# Fitting an antibody to a transposase InsH domain

An oily patch flanked by positive charges poses a double problem: a binder must cover the nonpolar side chains while accommodating the lysines and arginines beside them. This largely helical site belongs to a transposase InsH N-terminal domain-containing protein from Eubacteriales. All structures here are modelled, and every verdict on binding is a prediction drawn from them, not a measurement.

Target: MYSIDNQLKIEDFIFPYGELNQNNRWVKLTKIIPWNKFEARYAQKFINNGRPLKPFRIVLGSLIIKQKLNYSDRDTVEAIAENPYLQYFIGLKEFQH

Starting antibody Fv: VH: EVQLVESGPSLVKPSQTLSLTCSVTGDSGLGLGTNWIRKFPGNKLEFMGYIDLMGYTGYKPSLKSRISITRDTSKNQYFLQLNSVTAEDTATYYCARSVLSLIVVDIYIAYWGQGTSVTVSS VL: DIQMTQTTSSLSASLGDGITISCRASQDIKNDLNWYQQKPDGTVKLLIYYASNLQSGVPSRFSGSGSGTDYSLTISNLEQEDIATYFCQQDYKQPFTFGGGTKLEIK

The predicted pose of the binder on its target:
């Protein structure tokens, strides 16, 4: 299990339309959440045959966004698609359209 | 508020397959998986298995040869199949939802359906 | 499999009293221990998760404690609605397992 040092820094997130703000609330929250610990807890309880796949970070991040914004599943997906900070939060390395 | 409702036959003949449906409505916050649990006539509880948000399943080893848990995400429904049933499978069957706590970094079964009674008898 | 033992199968107590229900695991489960209330009508409700954390909407007269292999549920100021069977459950390792239950009666 690796520490927070494996977390992509916002300055390394690929965004073609300008610079992203390091003080954005989702960037700050990314640094606080113990993603590796949640992945390990999930694997301990739900995955019998190995460690969680990369998609788990996307799912966990999406659930956290949904809860914090009080969105439906559809509104959450739409928000992530439109917002580079949310894409960064769920572990994407590059802005996706 | 999340609600889980189990449905299916109340009587199944020995050697047949028991098929149950769990219908889920509402939002449960940070929901991570759906579990099947049964209560025997002695009030003993048995965890049977789960299907998680990503579609991975895990089964109690003693049931693994006979059990299948599947889902239809478009209908928000979860399915239990238990093959080759005997009278010992007579129980009340529950579906239950796992949730996440960010505070203590934990995942646990938090919400249960009402239960559906199944009798296996000729 | 991790065996969960509730040595007391039933308890009788008076309204307003406090009681403690014990649960023992066959190995260290590192606080991955939940408590459930099963009412006589069969409905099941989570009370405590991760050994000591109170589920939202559960009265503060319920509390959980313990570590390692030994855990307890405490109910203070007993009310009539507390008539139920109480189960501990480990979710440390699959398959998840339940204790045998402790039935609470109010005399």
């Amino acid at each position: 299990m690796y520490s927070i040092d494996n977390q992509l820094k916002i300055e390394d997130f690929i965004f073609p339309y300008g610079e992203l703000n390091q003080n954005n609330r989702w960037v700050k929250l990314t640094k606080i959440i113990p993603w590796n610990k949640f992945e390990a807890r999930y694997a301990q309880k739900f995955i019998n045959n190995g460690r969680p796949l990369k998609p788990f970070r996307i799912v966990l991040g999406s659930l956290i966004i949904k809860q914090k914004l009080n969105y439906s599943d559809r509104d959450t997906v739409e928000a992530i698609a439109e917002n580079p900070y949310l894409q960064y939060f769920i572990g994407l390395k590059e802005f996706q359209h | 508020e999340v609600q889980l409702v189990e449905s299916g036959p109340s009587l199944v003949k020995p050697s047949q397959t028991l098929s149950l449906t769990c219908s889920v409505t509402g939002d449960s916050g940070l929901g991570l998986g759906t579990n099947w649990i049964r209560k025997f006539p002695g009030n003993k509880l048995e965890f049977m298995g789960y299907i998680d948000l990503m579609g991975y399943t895990g089964y109690k080893p003693s049931l693994k040869s006979r059990i299948s848990i599947t889902r239809d995400t478009s209908k928000n429904q979860y399915f239990l199949q238990l093959n080759s049933v005997t009278a010992e499978d007579t129980a009340t069957y529950y579906c239950a939802r796992s949730v996440l706590s960010l505070i203590v970094v934990d995942i646990y079964i938090a919400y249960w359906g009402q239960g559906t009674s199944v009798t296996v008898s000729s | 499999d991790i065996q969960m033992t509730q040595t007391t199968s039933s308890l009788s107590a008076s309204l307003g009293d406090g009681i403690t229900i014990s649960c023992r695991a066959s190995q260290d489960i590192k606080n991955d221990l939940n408590w459930y209330q099963q009412k006589p009508d069969g409905t099941v409700k989570l009370l405590i998760y991760y050994a000591s954390n109170l589920q939202s909407g559960v009265p503060s007269r319920f509390s959980g404690s313990g570590s390692g292999t030994d855990y307890s549920l405490t109910i203070s100021n007993l009310e009539q609605e507390d008539i139920a069977t109480y189960f501990c459950q480990q979710d440390y390792k699959q398959p998840f397992t339940f204790g045998g239950g402790t039935k609470l009666e109010i005399k």

Numbering is sequential along each chain. Antibody residues are marked HC (heavy chain) or LC (light chain), and unmarked residues are the target's. Each mutant is compared with the parent, the best design so far.

## 1. HC Y50N

Is the HC Y50N mutant predicted to be a poorer binder than the parent? No, an equivalent one, and the parent stays. In CDR-H2, asparagine rests against Phe46 as tyrosine did, suggesting that this contact needs no aromatic ring.

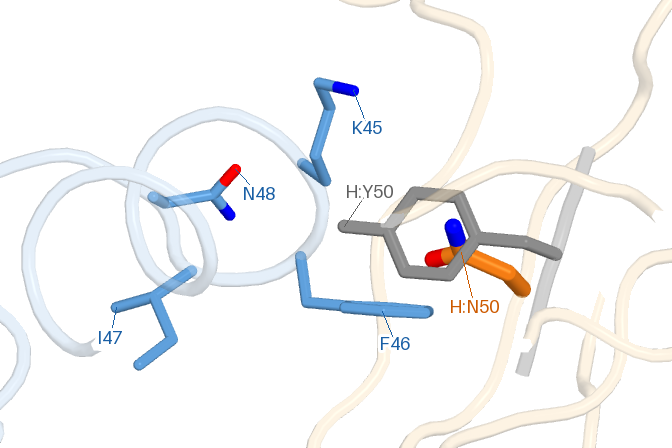
HC Y50N near Phe46 and Ile47, with the old side chain gray, the new one orange and target residues blue. Throughout, dashed lines are the polar contacts of just the one model drawn; some don't hold up in repeat predictions, and the text doesn't count them.

## 2. HC V105I

Is HC V105I predicted to make the antibody stickier toward the target? Yes, and it is carried forward. This CDR-H3 position keeps its contacts with Lys37 and Phe38 and its backbone hydrogen bond to Arg41. With no new partner, the extra carbon may simply cover the same surface better.

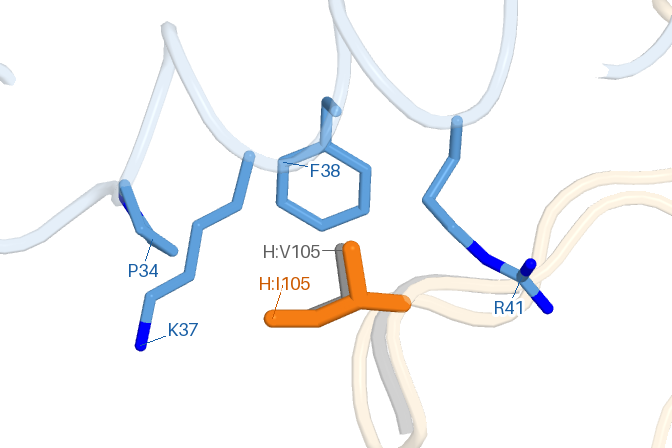
HC V105I with Lys37, Phe38 and Arg41.

## 3. HC L53Y/LC D91E

Is predicted binding worse or better with HC L53Y/LC D91E? Worse. In CDR-H2, tyrosine keeps Val59 and trades Leu63 for Tyr42 and Phe56. In CDR-L3, glutamate loses aspartate's salt bridge to Lys45. That loss is a plausible cause, but neither edit is tested alone.

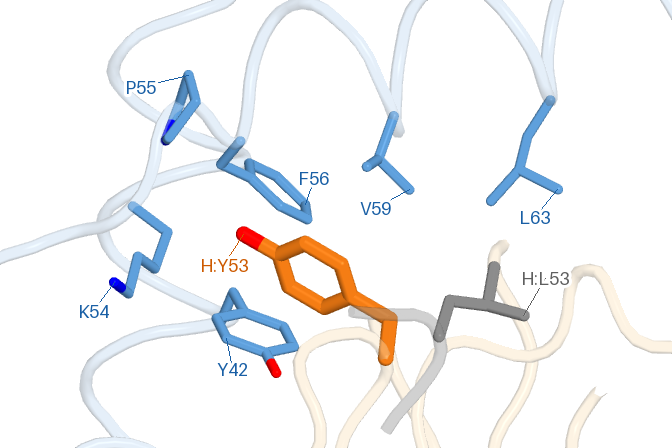
HC L53Y with Tyr42, Phe56, Val59 and Leu63.

## 4. HC L53F/I105E

Is the HC L53F/I105E mutant expected to bind more poorly than the parent? No, about equally, so the parent stays. Phenylalanine adds Tyr42, Phe56 and Leu60 to leucine's contacts. Glutamate forms a salt bridge with Lys37, but the backbone bond to Arg41 disappears. Gains and losses may cancel.

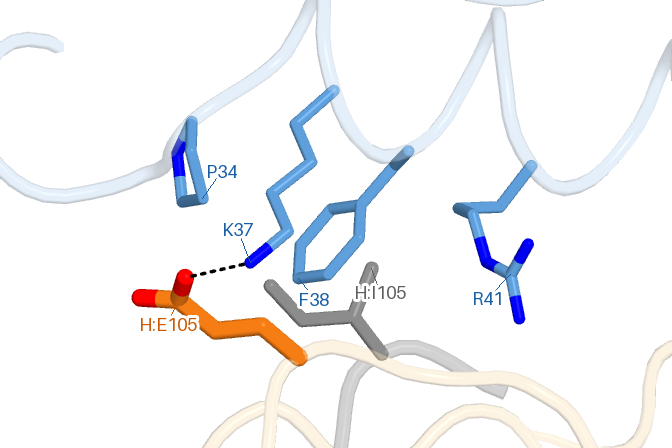
HC I105E with Pro34, Lys37, Phe38 and Arg41.

## 5. HC L100I

Is HC L100I likely to make the antibody stickier? Yes, the model favors it, and it joins the parent. Leucine at this CDR-H3 position touches Phe38, whereas isoleucine also reaches Leu60. Branching nearer the backbone probably suits this nonpolar surface.

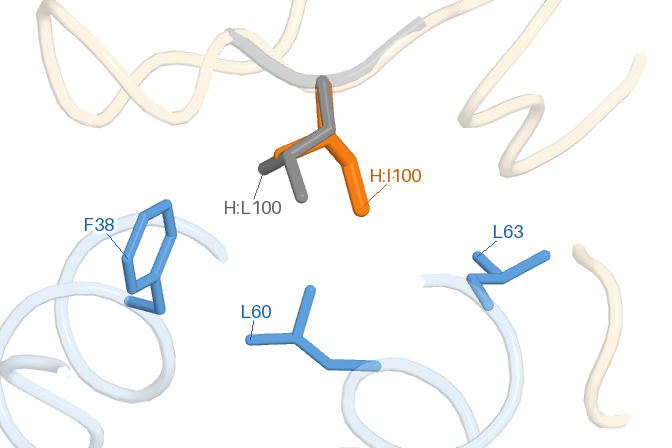
HC L100I with Phe38, Leu60 and Leu63.

## 6. HC S28Q

Is computed binding worse or better with HC S28Q? Neither, and the edit is left behind. Serine in CDR-H1 has no lasting hold on the target, and glutamine only grazes Lys66, apparently too lightly to matter.

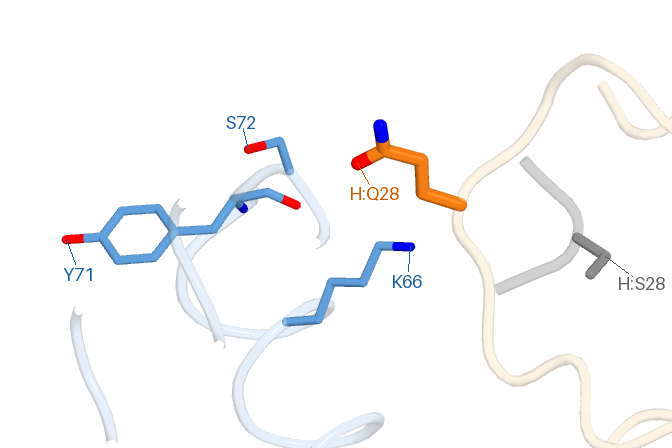
HC S28Q near Lys66 and Tyr71, with the old binder laid onto the new pose.

## 7. HC L102G

Is the HC L102G mutant a poorer binder in the model? Yes. Leucine in CDR-H3 lies against Phe38 and Ile64, while glycine merely brushes Phe38. Removing the side chain probably uncovers oily surface and may loosen the loop.

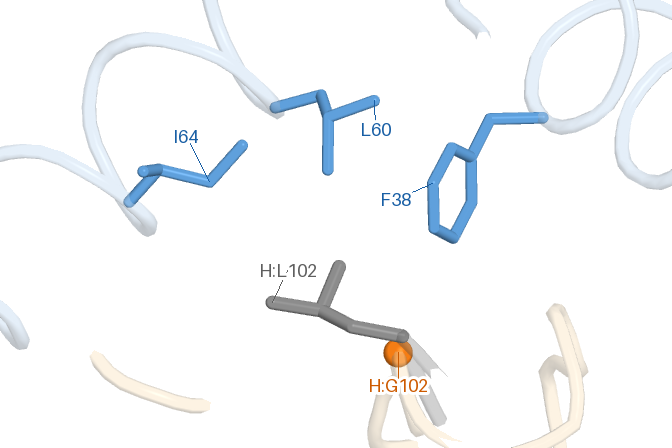
HC L102G with Phe38, Leu60 and Ile64.

## 8. HC D106E

Is HC D106E expected to make the antibody stickier? No, far less sticky. Both acids bridge Arg41 and Lys45 from CDR-H3, but with glutamate, HC Ile105 loses its backbone bond to Arg41. HC Tyr50 also loses a bond to the Ile47 backbone, and HC Leu53 leaves Leu63. The longer acid may preserve its salt bridges only by displacing the loops.

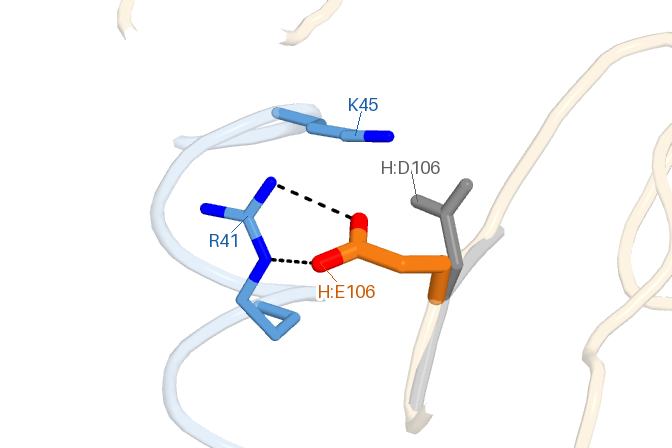
HC D106E with Arg41 and Lys45.

## 9. HC I107V

Is modelled binding worse or better with HC I107V? Worse. Valine keeps this CDR-H3 position's contact with Phe46 and its backbone bond to Lys45, but loses Tyr42. One carbon shorter, it seems unable to span both rings.

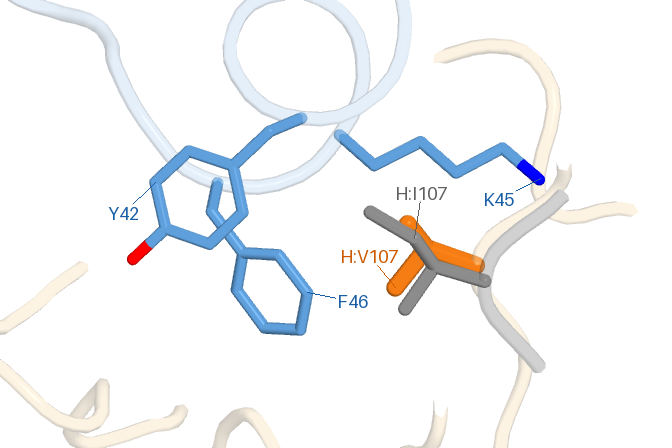
HC I107V with Tyr42, Lys45 and Phe46.

## 10. HC L30V

Is the HC L30V mutant predicted to bind more poorly than the parent? Yes. Leucine in CDR-H1 touches Leu63 and Gln67, and valine keeps only Leu63. Nearby contacts rearrange, with HC Leu32 leaving Tyr42 and HC Leu53 leaving Leu63. Leucine's reach may help seat these loops.

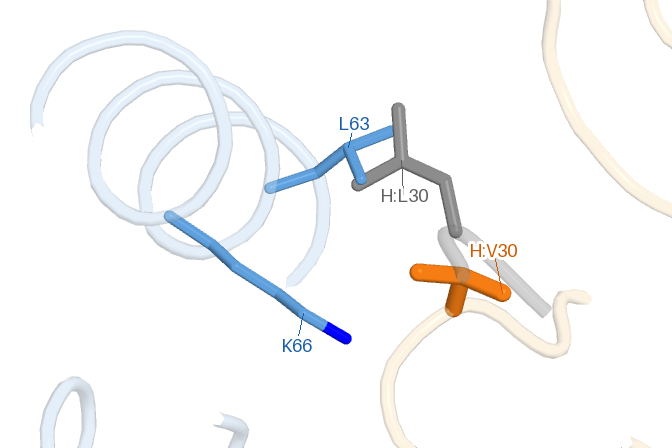
HC L30V near Leu63 and Lys66, with the old binder laid onto the new pose.

## 11. HC Y50R

Is HC Y50R likely to make the antibody stickier? No, it is predicted to be less sticky. Arginine still meets Phe46, and its hydrogen bond goes to the backbone of Phe46 instead of Ile47. These contacts explain little. Since neutral asparagine is tolerated, positive charge near Lys45 and Arg51 may be the cost.

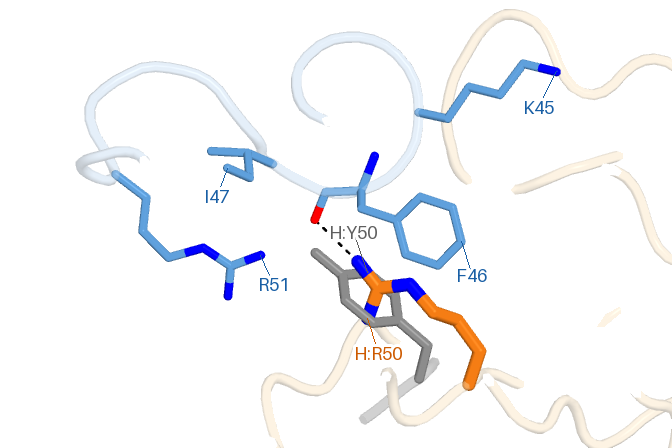
HC Y50R with Lys45, Phe46, Ile47 and Arg51.

## 12. HC G29R/G33A

Is predicted binding worse or better with HC G29R/G33A? Better, and both edits are carried forward. Neither CDR-H1 glycine has a persistent target contact. Arginine hydrogen-bonds to Asn70 and the Tyr71 backbone, despite the like charge of nearby Lys66, while alanine meets Phe46. Either edit or both could supply the gain.

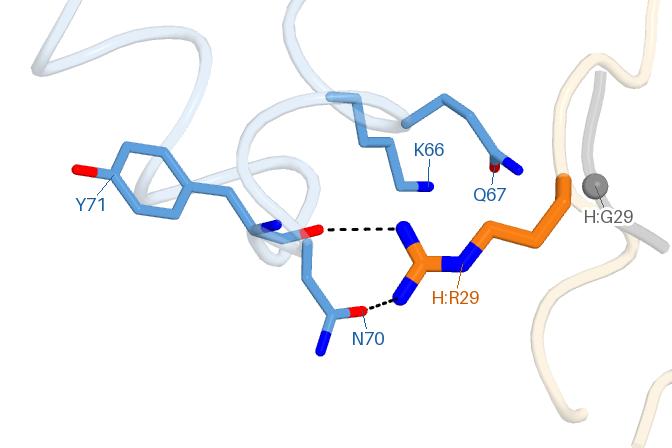
HC G29R with Lys66, Asn70 and Tyr71.

## 13. HC R29T/L32M

Is the HC R29T/L32M mutant expected to be a poorer binder? Yes. Threonine loses arginine's hydrogen bonds, and methionine keeps only Phe56 of leucine's partners Tyr42, Phe46 and Phe56. The salt bridge from HC Asp27 to Lys66 also goes. CDR-H1 seems to lose both polar and nonpolar support, though each edit's share is unknown.

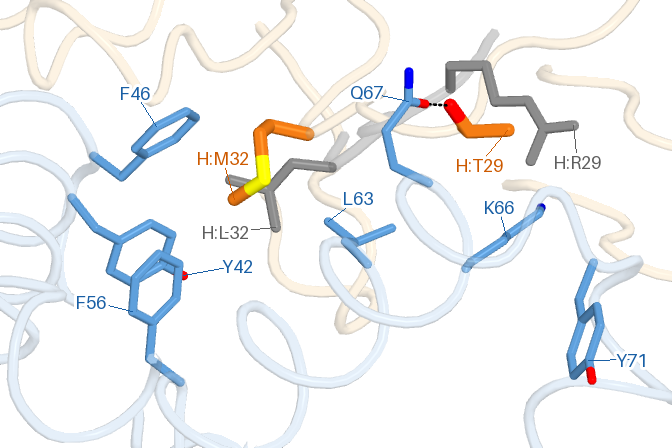
HC R29T/L32M with Tyr42, Phe46, Phe56, Lys66 and Tyr71.

## 14. HC I100R

Is HC I100R predicted to make the antibody stickier? No, much less sticky. Arginine retains Phe38 and Leu60 and adds a hydrogen bond to Gln67, but HC Leu30 loses Leu63, and HC Leu32 loses Tyr42 and Phe56. A long, charged side chain on this oily surface probably costs more than the bond repays.

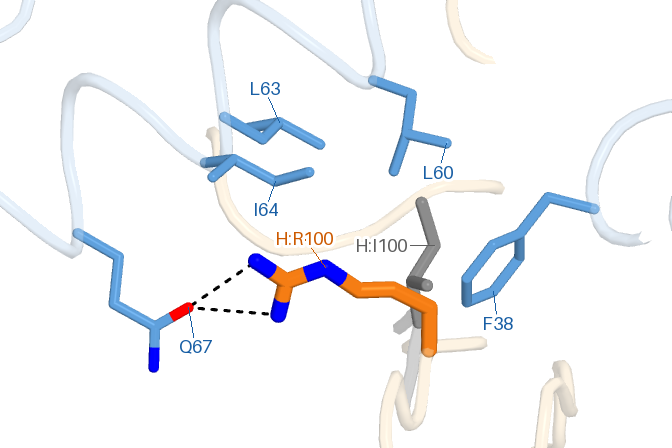
HC I100R with Phe38, Leu60, Leu63 and Gln67.

## 15. HC S101R

Is computed binding worse or better with HC S101R? Far worse. Serine and arginine both just skim Phe38 from CDR-H3, so direct contacts do not explain the drop. Elsewhere, HC Asp27 loses Lys66, HC Arg29 loses Asn70 and HC Thr57 loses Arg51, hinting that the added bulk or charge shifts the fit.

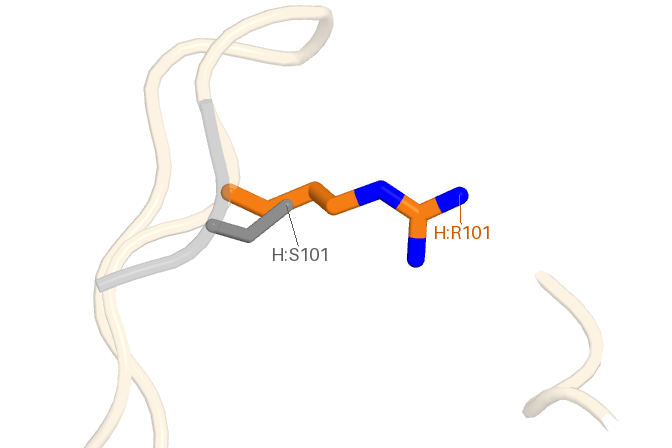
HC S101R, with no target residue close enough to be drawn.

## 16. HC L32H/LC Y92N

Is the HC L32H/LC Y92N mutant a poorer binder in the model? Yes, far poorer. Histidine meets Tyr42, Phe46 and Phe56 as leucine did, but brings polar atoms among their rings. In CDR-L3, asparagine keeps the backbone bond to Gln44 but loses tyrosine's packing against it. Either change could be responsible.

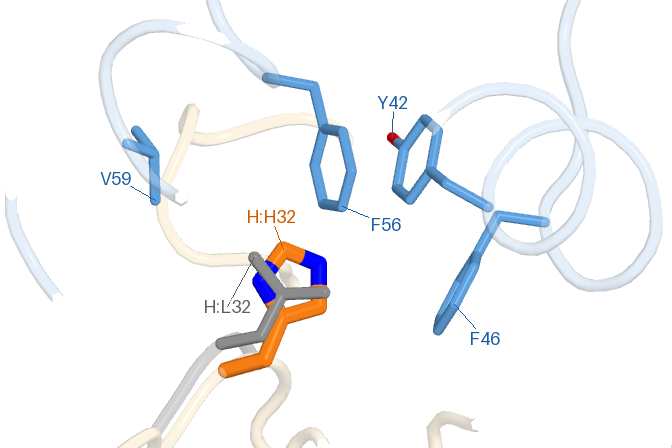
HC L32H with Tyr42, Phe46 and Phe56.

## 17. HC R29Y/L30E

Is HC R29Y/L30E expected to make the antibody stickier? No, far less sticky. Tyrosine gives up arginine's bonds to Asn70 and Tyr71 and settles against Ser62, Asp73 and Val77. Glutamate loses leucine's hold on Leu63, a poor partner for a charge. Both changes may contribute.

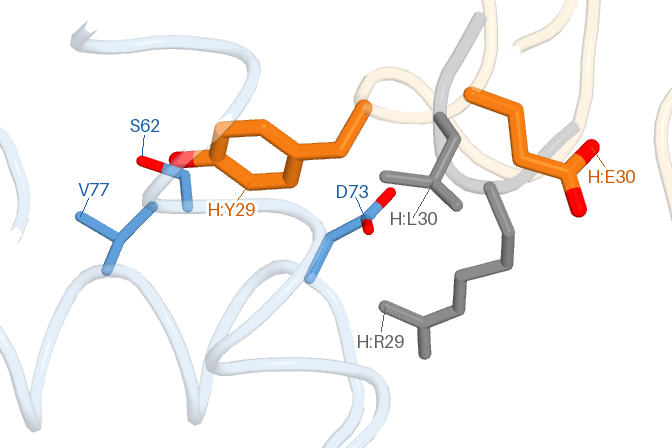
HC R29Y/L30E near Ser62, Asp73 and Val77, with the old binder laid onto the new pose.

## What this target wants from a binder

The best design overall is the mutant from trial 12, which carries HC G29R/G33A/L100I/V105I. It is predicted to bind far better than the start, with a confidently modelled interface.

Final sequence: VH: EVQLVESGPSLVKPSQTLSLTCSVTGDSRLGLATNWIRKFPGNKLEFMGYIDLMGYTGYKPSLKSRISITRDTSKNQYFLQLNSVTAEDTATYYCARSVISLIVIDIYIAYWGQGTSVTVSS VL: DIQMTQTTSSLSASLGDGITISCRASQDIKNDLNWYQQKPDGTVKLLIYYASNLQSGVPSRFSGSGSGTDYSLTISNLEQEDIATYFCQQDYKQPFTFGGGTKLEIK

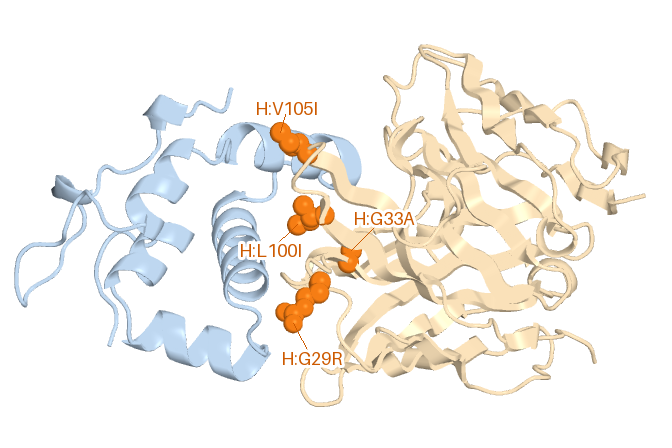
The final complex, with the target pale blue, the binder pale orange and side chains that differ from the start as orange spheres.

Over the oily patch, the predictions favor aliphatic side chains with enough reach: HC Ile100, HC Leu102 and HC Ile105 around Phe38, HC Ile107 across Tyr42 and Phe46, and HC Leu30 on Leu63. HC Leu32, HC Leu53 and HC Met54 complete this cover, although none is edited alone.

At Arg41 and Lys45, the predictions favor a short acid, HC Asp106, accompanied by salt bridges from LC Asp32 and LC Asp91. They also favor HC Arg29 and HC Ala33 as a pair, reaching the Asn70–Tyr71 loop and Phe46 respectively.

The models tolerate glutamine at HC 28 and asparagine at HC 50. They argue against shrinking HC Leu30, HC Leu102 or HC Ile107, lengthening HC Asp106, or placing arginine at HC 50, HC 100 or HC 101.